# Fitting a nanobody to the helical face of a RelE/ParE toxin

The surface this nanobody covers is mostly helix, with a little strand and loop at its margins. Leucines, an isoleucine and a valine form a hydrophobic patch, bordered by arginines and a run of acidic side chains. It belongs to a RelE/ParE family toxin from a type II toxin-antitoxin system of Citromicrobium, and the sequence used here may be just one domain of the protein.

Target sequence: MTDLVISEAARADLREIVDYIARDNPERAETFLDELLARITAVAEHPQAYPVRTDWPVPVRAAVHRRYLIVFREQEQRVEIARVLHSARDIPAILRDQ

Starting nanobody (VHH): QVQLQESGGGLEQPGGSLRLSCATSGVLVSKVLMGWYRQAPGKQRELVATFHKGGKGSYADFVEGRFTISRDNAKNTVYLQMNGLRPEDTAVYYCHALRSNIATIGFVVYWGQGTQVTVSS

Nobody has measured binding here: every structure and outcome is a computer prediction. Residues are numbered sequentially along each chain, without an antibody numbering scheme.

In the starting model, the binder's CDR3 loop lays L98, I102, I105 and F107 across the hydrophobic patch. CDR1 and CDR2 meet the acidic stretch around the target's E30, D34 and E35, while the framework reaches the target's A42 and H46. Each step edits the working design, meaning the best one so far, and is judged against it.

## CDR3 along the helices

Q: Step 1. True or false: S100→K, in CDR3, would cost the binder some of its predicted binding.

A: True, and the loss is large. The binder's S100 forms a hydrogen bond with the target's D34. Lysine might seem a natural partner for that aspartate, yet with it the nanobody can no longer be placed reliably on the target. A likely reading is that the site has room for a small hydroxyl and little more. Serine stays.

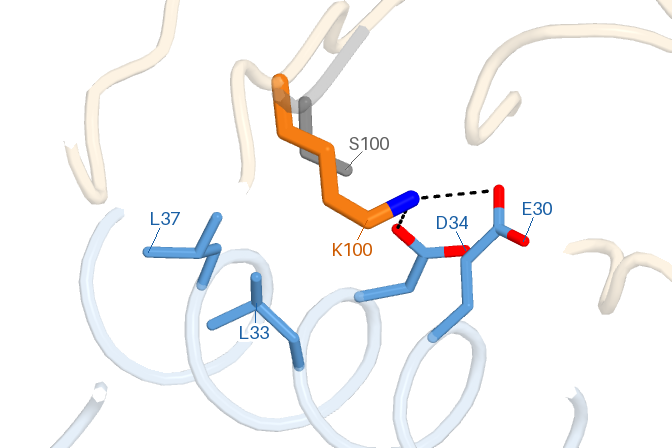
S100→K is shown with the old side chain in gray, the new one in orange and the target's E30, L33, D34 and L37 in blue. Throughout, dashed lines are the polar contacts of just the one model drawn; only those that persist from model to model count as bonds in the text.

Q: Step 2. Judge the R99→Q variant, next door in CDR3: does predicted binding drop?

A: No, it climbs. Neither arginine nor glutamine keeps a lasting contact with the target here, but elsewhere the binder's framework R45 gains a salt bridge to the target's E45. Removing a positive charge may change how the loop or the whole nanobody settles, though the contacts give no direct explanation. R99→Q joins the working design.

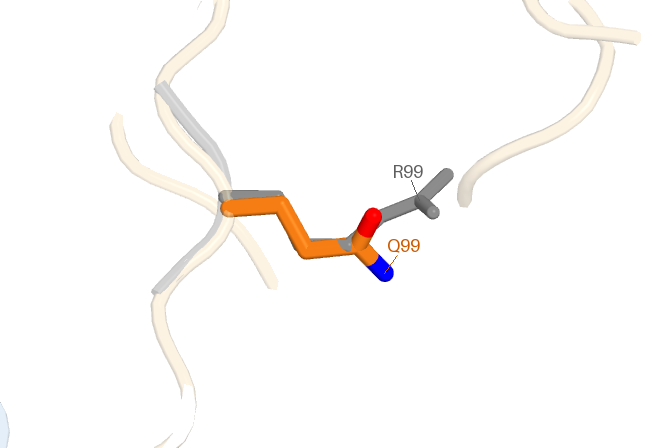
R99→Q is shown on the binder, with no target residue near enough to be drawn.

Q: Step 3. Where does the CDR3 variant A103→R stand relative to the working design in predicted binding?

A: About level with it. The alanine has no consistent partner, while the arginine variant makes a backbone hydrogen bond with the target's R15. Such a bond need not depend on an arginine side chain, and a positive charge has little obvious to offer beside another arginine. The working design keeps A103.

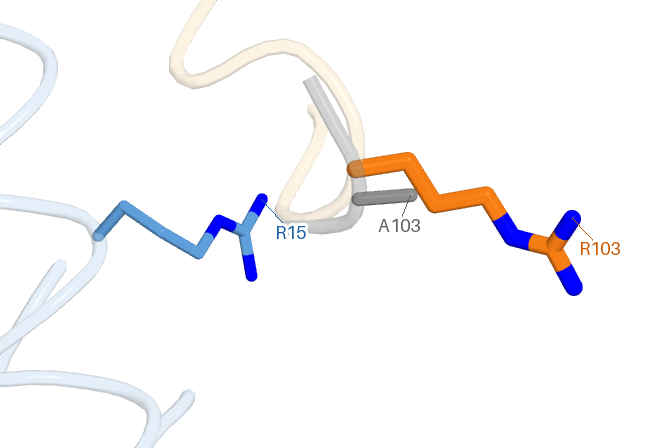
A103→R is shown beside the target's R15.

## Where strand meets helix

Q: Step 4. Briefly: F107→A, further along CDR3, and predicted binding?

A: The edit impairs it. The phenylalanine ring spans the target's strand residues L4 and I6 and its helix residues L37 and T41. Alanine reaches only L37. Cutting the ring back to a methyl group probably leaves hydrophobic surface uncovered, and the edit is dropped.

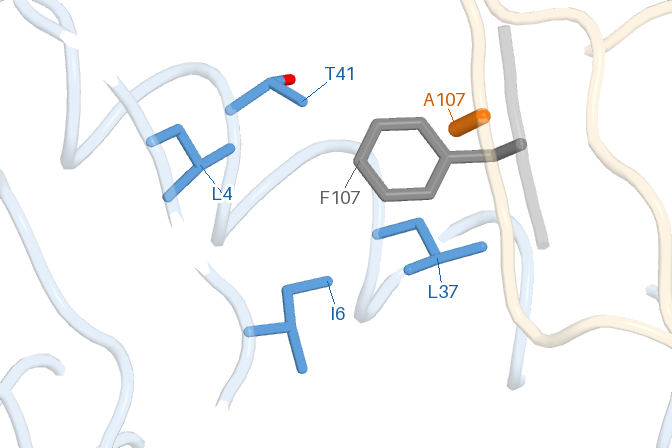
F107→A is shown with the target's L4, I6, L37 and T41.

Q: Step 5. Rate F107→Y for predicted binding: helps, hurts, or neutral?

A: Roughly neutral. Tyrosine still lies against the target's L4, I6 and L37, although it loses T41. The ring appears to do much the same job with a hydroxyl attached, and that hydroxyl picks up no hydrogen bond to the target. F107 remains.

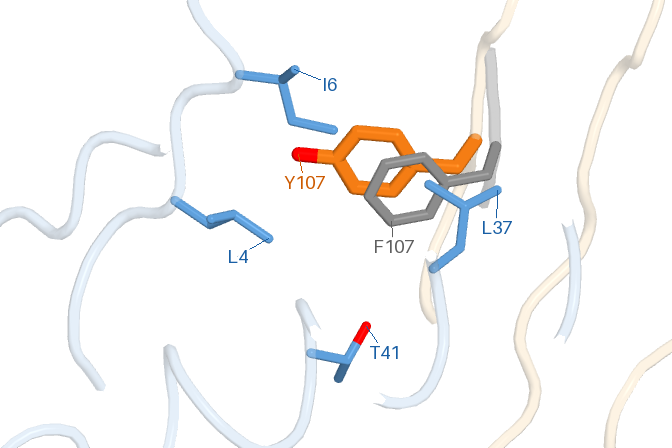
F107→Y is shown facing the target's L4, I6, L37 and T41.

Q: Step 6. Could you help me understand how F107→I affects recognition of the target?

A: Predicted recognition looks essentially the same. That is curious, because isoleucine, like alanine, touches only the target's L37. Elsewhere, the binder's Y37 gains a hydrogen bond to the backbone of the target's A42 and rests against A42 and E45. Meanwhile the binder's Q44 loses its hydrogen bond to target H46, and the binder's H52 parts from target T31.

Isoleucine's greater hydrophobic bulk, or these distant adjustments, may be why it fares better than alanine; the contacts at 107 alone do not say. With no clear gain, the working design keeps phenylalanine.

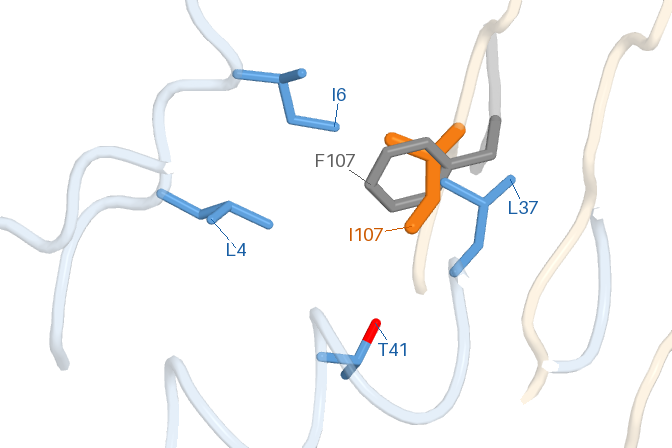
F107→I is shown among the target's L4, I6, L37 and T41.

## CDR3 beside the target's R11

Q: Step 7. True or false: G106→T would weaken predicted binding.

A: False; predicted binding gains. Glycine only grazes the target's R11, and threonine brushes both R11 and L37 of the target. Such light contact hardly accounts for the result. Threonine allows fewer backbone shapes than glycine, so it may steady the loop between the binder's I105 and F107. G106→T is carried forward alongside R99→Q.

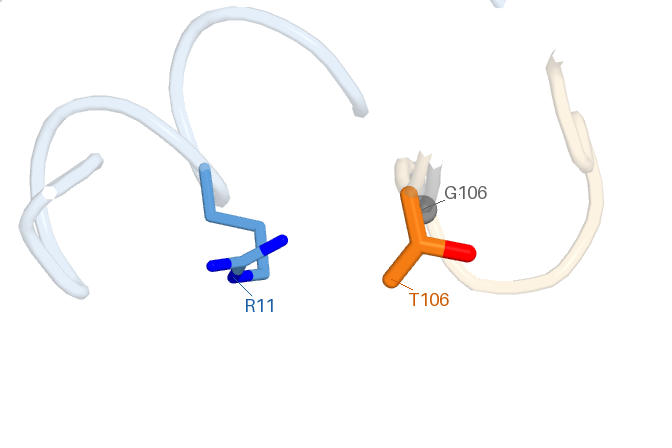
G106→T is shown near the target's R11.

Q: Step 8. Judge the I105→W variant: does modelled binding drop?

A: Yes, it drops. Isoleucine nestles among the target's R11, L14, R15 and L33 and makes a backbone hydrogen bond to R11. Tryptophan instead meets the target's I6, R11 and L14, without that bond, and the nanobody shifts its position.

In the new pose, the binder's H52 swaps its hydrogen bond from target E35 to D34, and the binder's K56 forms a salt bridge with target E27. The framework's Q44 loses its packing against target H46, and its R45 loses the bridge to target E45. The large ring seems to fit only by displacing the binder, so I105 stays.

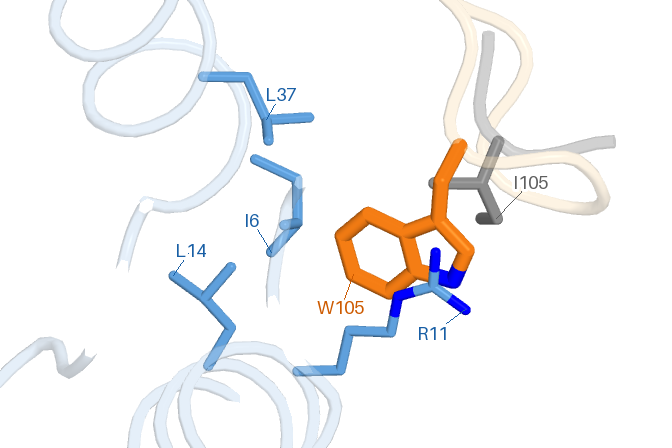
I105→W is shown with the target's I6, R11, L14 and L37, the old binder laid onto the new pose.

## Around the acidic helix

Q: Step 9. Where does L33→W, in the binder's CDR1, stand relative to the working design?

A: Behind it in predicted binding. Leucine leans on the target's D34, and tryptophan extends that reach to E35 and A38. The binder's Y37 also engages the target's A42 and E45, while its F107 loses touch with target T41. The bulkier residue may disturb the seating of CDR3, and touching more of the target does not make up for whatever it costs. The edit is set aside.

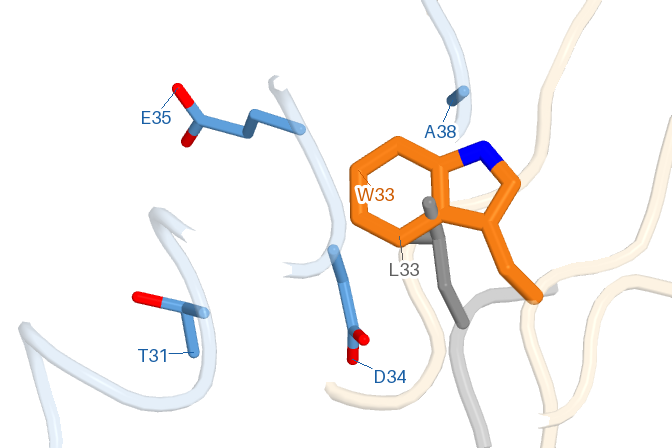
The binder's L33→W is shown with the target's T31, D34, E35 and A38.

Q: Step 10. Briefly: S100→I and computed binding?

A: The edit impairs it severely. Serine's hydrogen bond to the target's D34 needs a hydroxyl that isoleucine lacks, and the variant yields no trustworthy bound arrangement. Together with the lysine result, this suggests that larger side chains fit poorly here, whether charged or oily. S100 is kept.

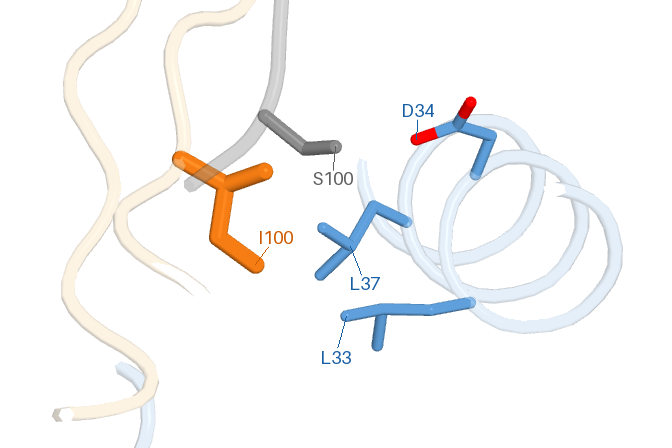
S100→I is shown beside the target's L33, D34 and L37.

Q: Step 11. Rate H52→N, in CDR2: helps, hurts, or neutral?

A: It helps, according to the prediction. Histidine sits against the target's T31 and E35 and hydrogen-bonds to E35, whereas asparagine keeps only the T31 contact. Since contacts are only lost, they do not explain the gain. Perhaps a smaller polar residue sits more comfortably against this helix. H52→N enters the working design.

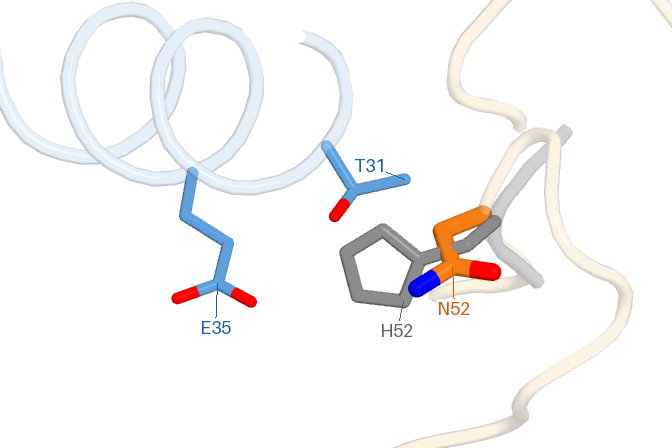
H52→N is shown with the target's T31 and E35.

Q: Step 12. I wonder what the binder edit L33→I does to recognition of the target?

A: Predicted recognition suffers. Both isomers touch the target's D34, so the visible differences lie elsewhere. The binder's N52, L98 and F107 lose contact with the target's T31, A38 and T41, respectively, while its Y37 again picks up target A42 and E45. Isoleucine branches closer to the backbone and, like tryptophan, may nudge the binder out of its best fit along the helix. Leucine stays.

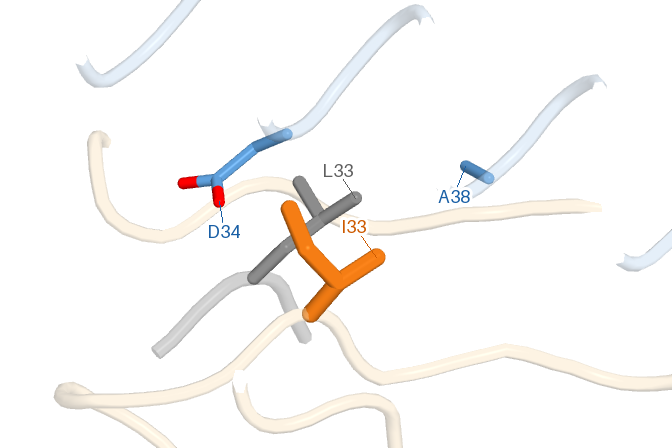
The binder's L33→I is shown next to the target's D34 and A38.

## The hydrophobic patch and its charged borders

Q: Step 13. True or false: I105→Y, in CDR3, is expected to cost some binding.

A: True, and the predicted cost is heavy. Tyrosine retains the target's L14, R15 and L33 and adds V18, but gives up both the packing and the backbone hydrogen bond with R11. The binder's I102 and A103 also lose their backbone hydrogen bonds to target R15, and its R45 loses the salt bridge to target E45. As with tryptophan, a ring seems to keep the loop from lying snugly. The edit is discarded.

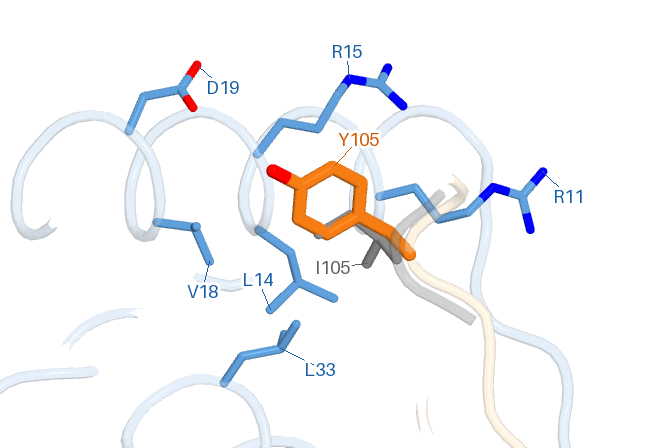
I105→Y is shown among the target's R11, L14, R15, V18, D19 and L33.

Q: Step 14. Judge the CDR2 variant K53→Q: does predicted binding drop?

A: Yes, it drops sharply. Lysine forms salt bridges with the target's E30 and D34, a helical turn apart. Glutamine hydrogen-bonds to D34 and touches target T31, and the binder's L33 gains contact with target A38, but the salt bridges are gone. A neutral amide appears to be a poor substitute for positive charge on this acidic surface. K53 is retained.

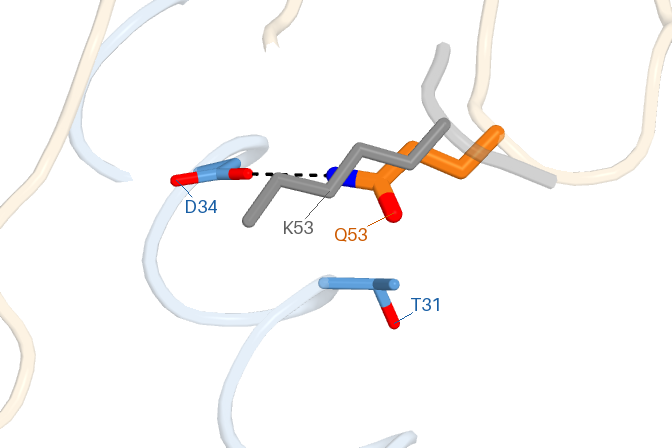
K53→Q is shown with the target's T31 and D34, the old binder laid onto the new pose.

Q: Step 15. Where does I105→R stand relative to the working design in predicted binding?

A: Far behind it. The prediction settles on no dependable complex, so there are no new contacts to read. Isoleucine sits among the target's L14, L33, R11 and R15. An arginine there would plausibly bury a charge against the leucines while being repelled by the arginines. I105 stays.

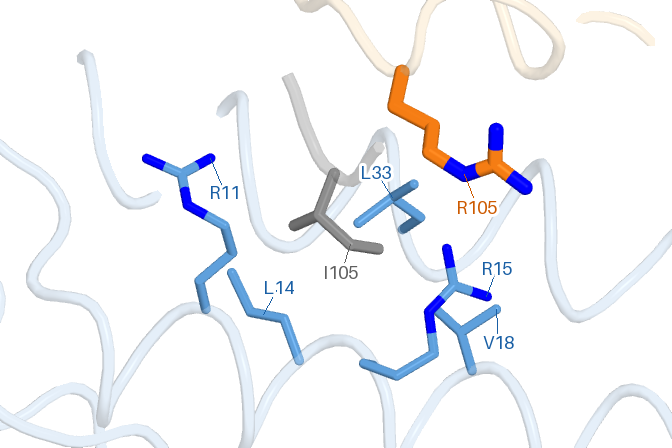
I105→R is shown with the target's R11, L14, R15, V18 and L33, the variant laid onto the earlier design's pose.

Q: Step 16. Briefly: S100→T and predicted binding?

A: The edit impairs it, though less than lysine or isoleucine does. Threonine preserves the hydrogen bond to the target's D34 and also presses on D34 and L37. The binder's L33 and Y37 gain contacts with target A38 and A42, respectively, while its N52 and F107 lose target T31 and T41. The hydroxyl probably limits the damage, but even an extra methyl group seems to crowd the site. Serine remains.

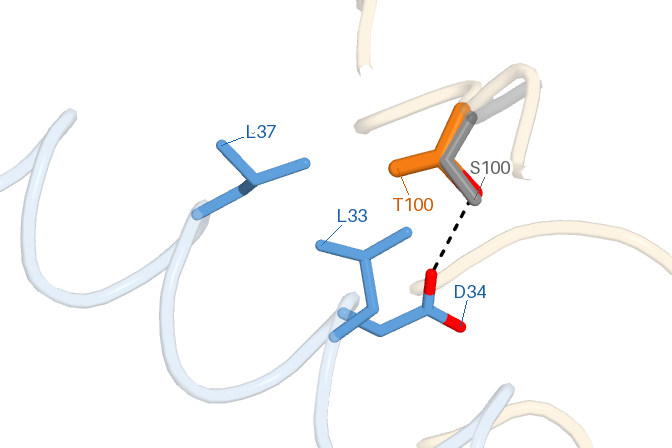
S100→T is shown against the target's L33, D34 and L37.

## The whole interface

The best design overall is R99→Q + G106→T + H52→N. Its predicted binding is far better than that of the starting nanobody, and its interface is modelled with confidence.

Final sequence: QVQLQESGGGLEQPGGSLRLSCATSGVLVSKVLMGWYRQAPGKQRELVATFNKGGKGSYADFVEGRFTISRDNAKNTVYLQMNGLRPEDTAVYYCHALQSNIATITFVVYWGQGTQVTVSS

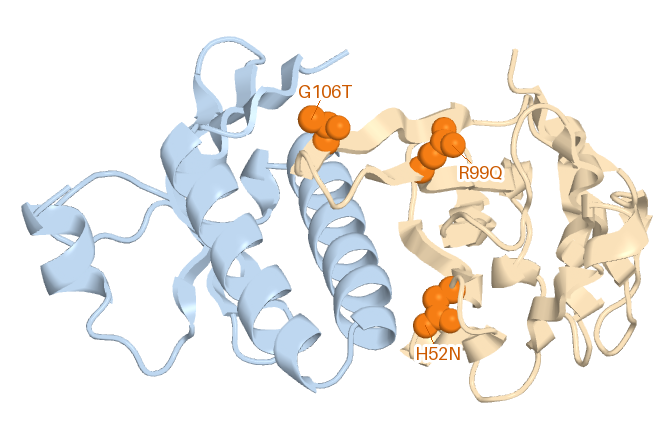
The final complex is shown with the target in pale blue, the binder in pale orange and the side chains that differ from the start as orange spheres.

## What this target wants from a binder

On the acidic helix, the predictions favor a positive charge at binder position 53, where lysine bridges the target's E30 and D34, and a small hydroxyl at 100, where serine bonds to D34. Leucine suits binder position 33 better than tryptophan or isoleucine.

On the hydrophobic patch, they favor a compact aliphatic residue at 105, with the CDR3 loop making backbone hydrogen bonds to the target's R11 and R15. Position 107 needs hydrophobic bulk but accepts phenylalanine, tyrosine and isoleucine about equally. The binder's L98 and I102 also cover the patch, and its framework Q44 and R45 meet the target's H46 and E45, though no edit tests these directly.

The predicted gains come from neighbours of the main contacts: asparagine at 52, glutamine at 99 and threonine at 106, all touching the target lightly or not at all. The predictions favor keeping those, and avoiding a larger side chain at 100, a ring or a positive charge at 105, a tiny residue at 107, or the loss of the charge at 53.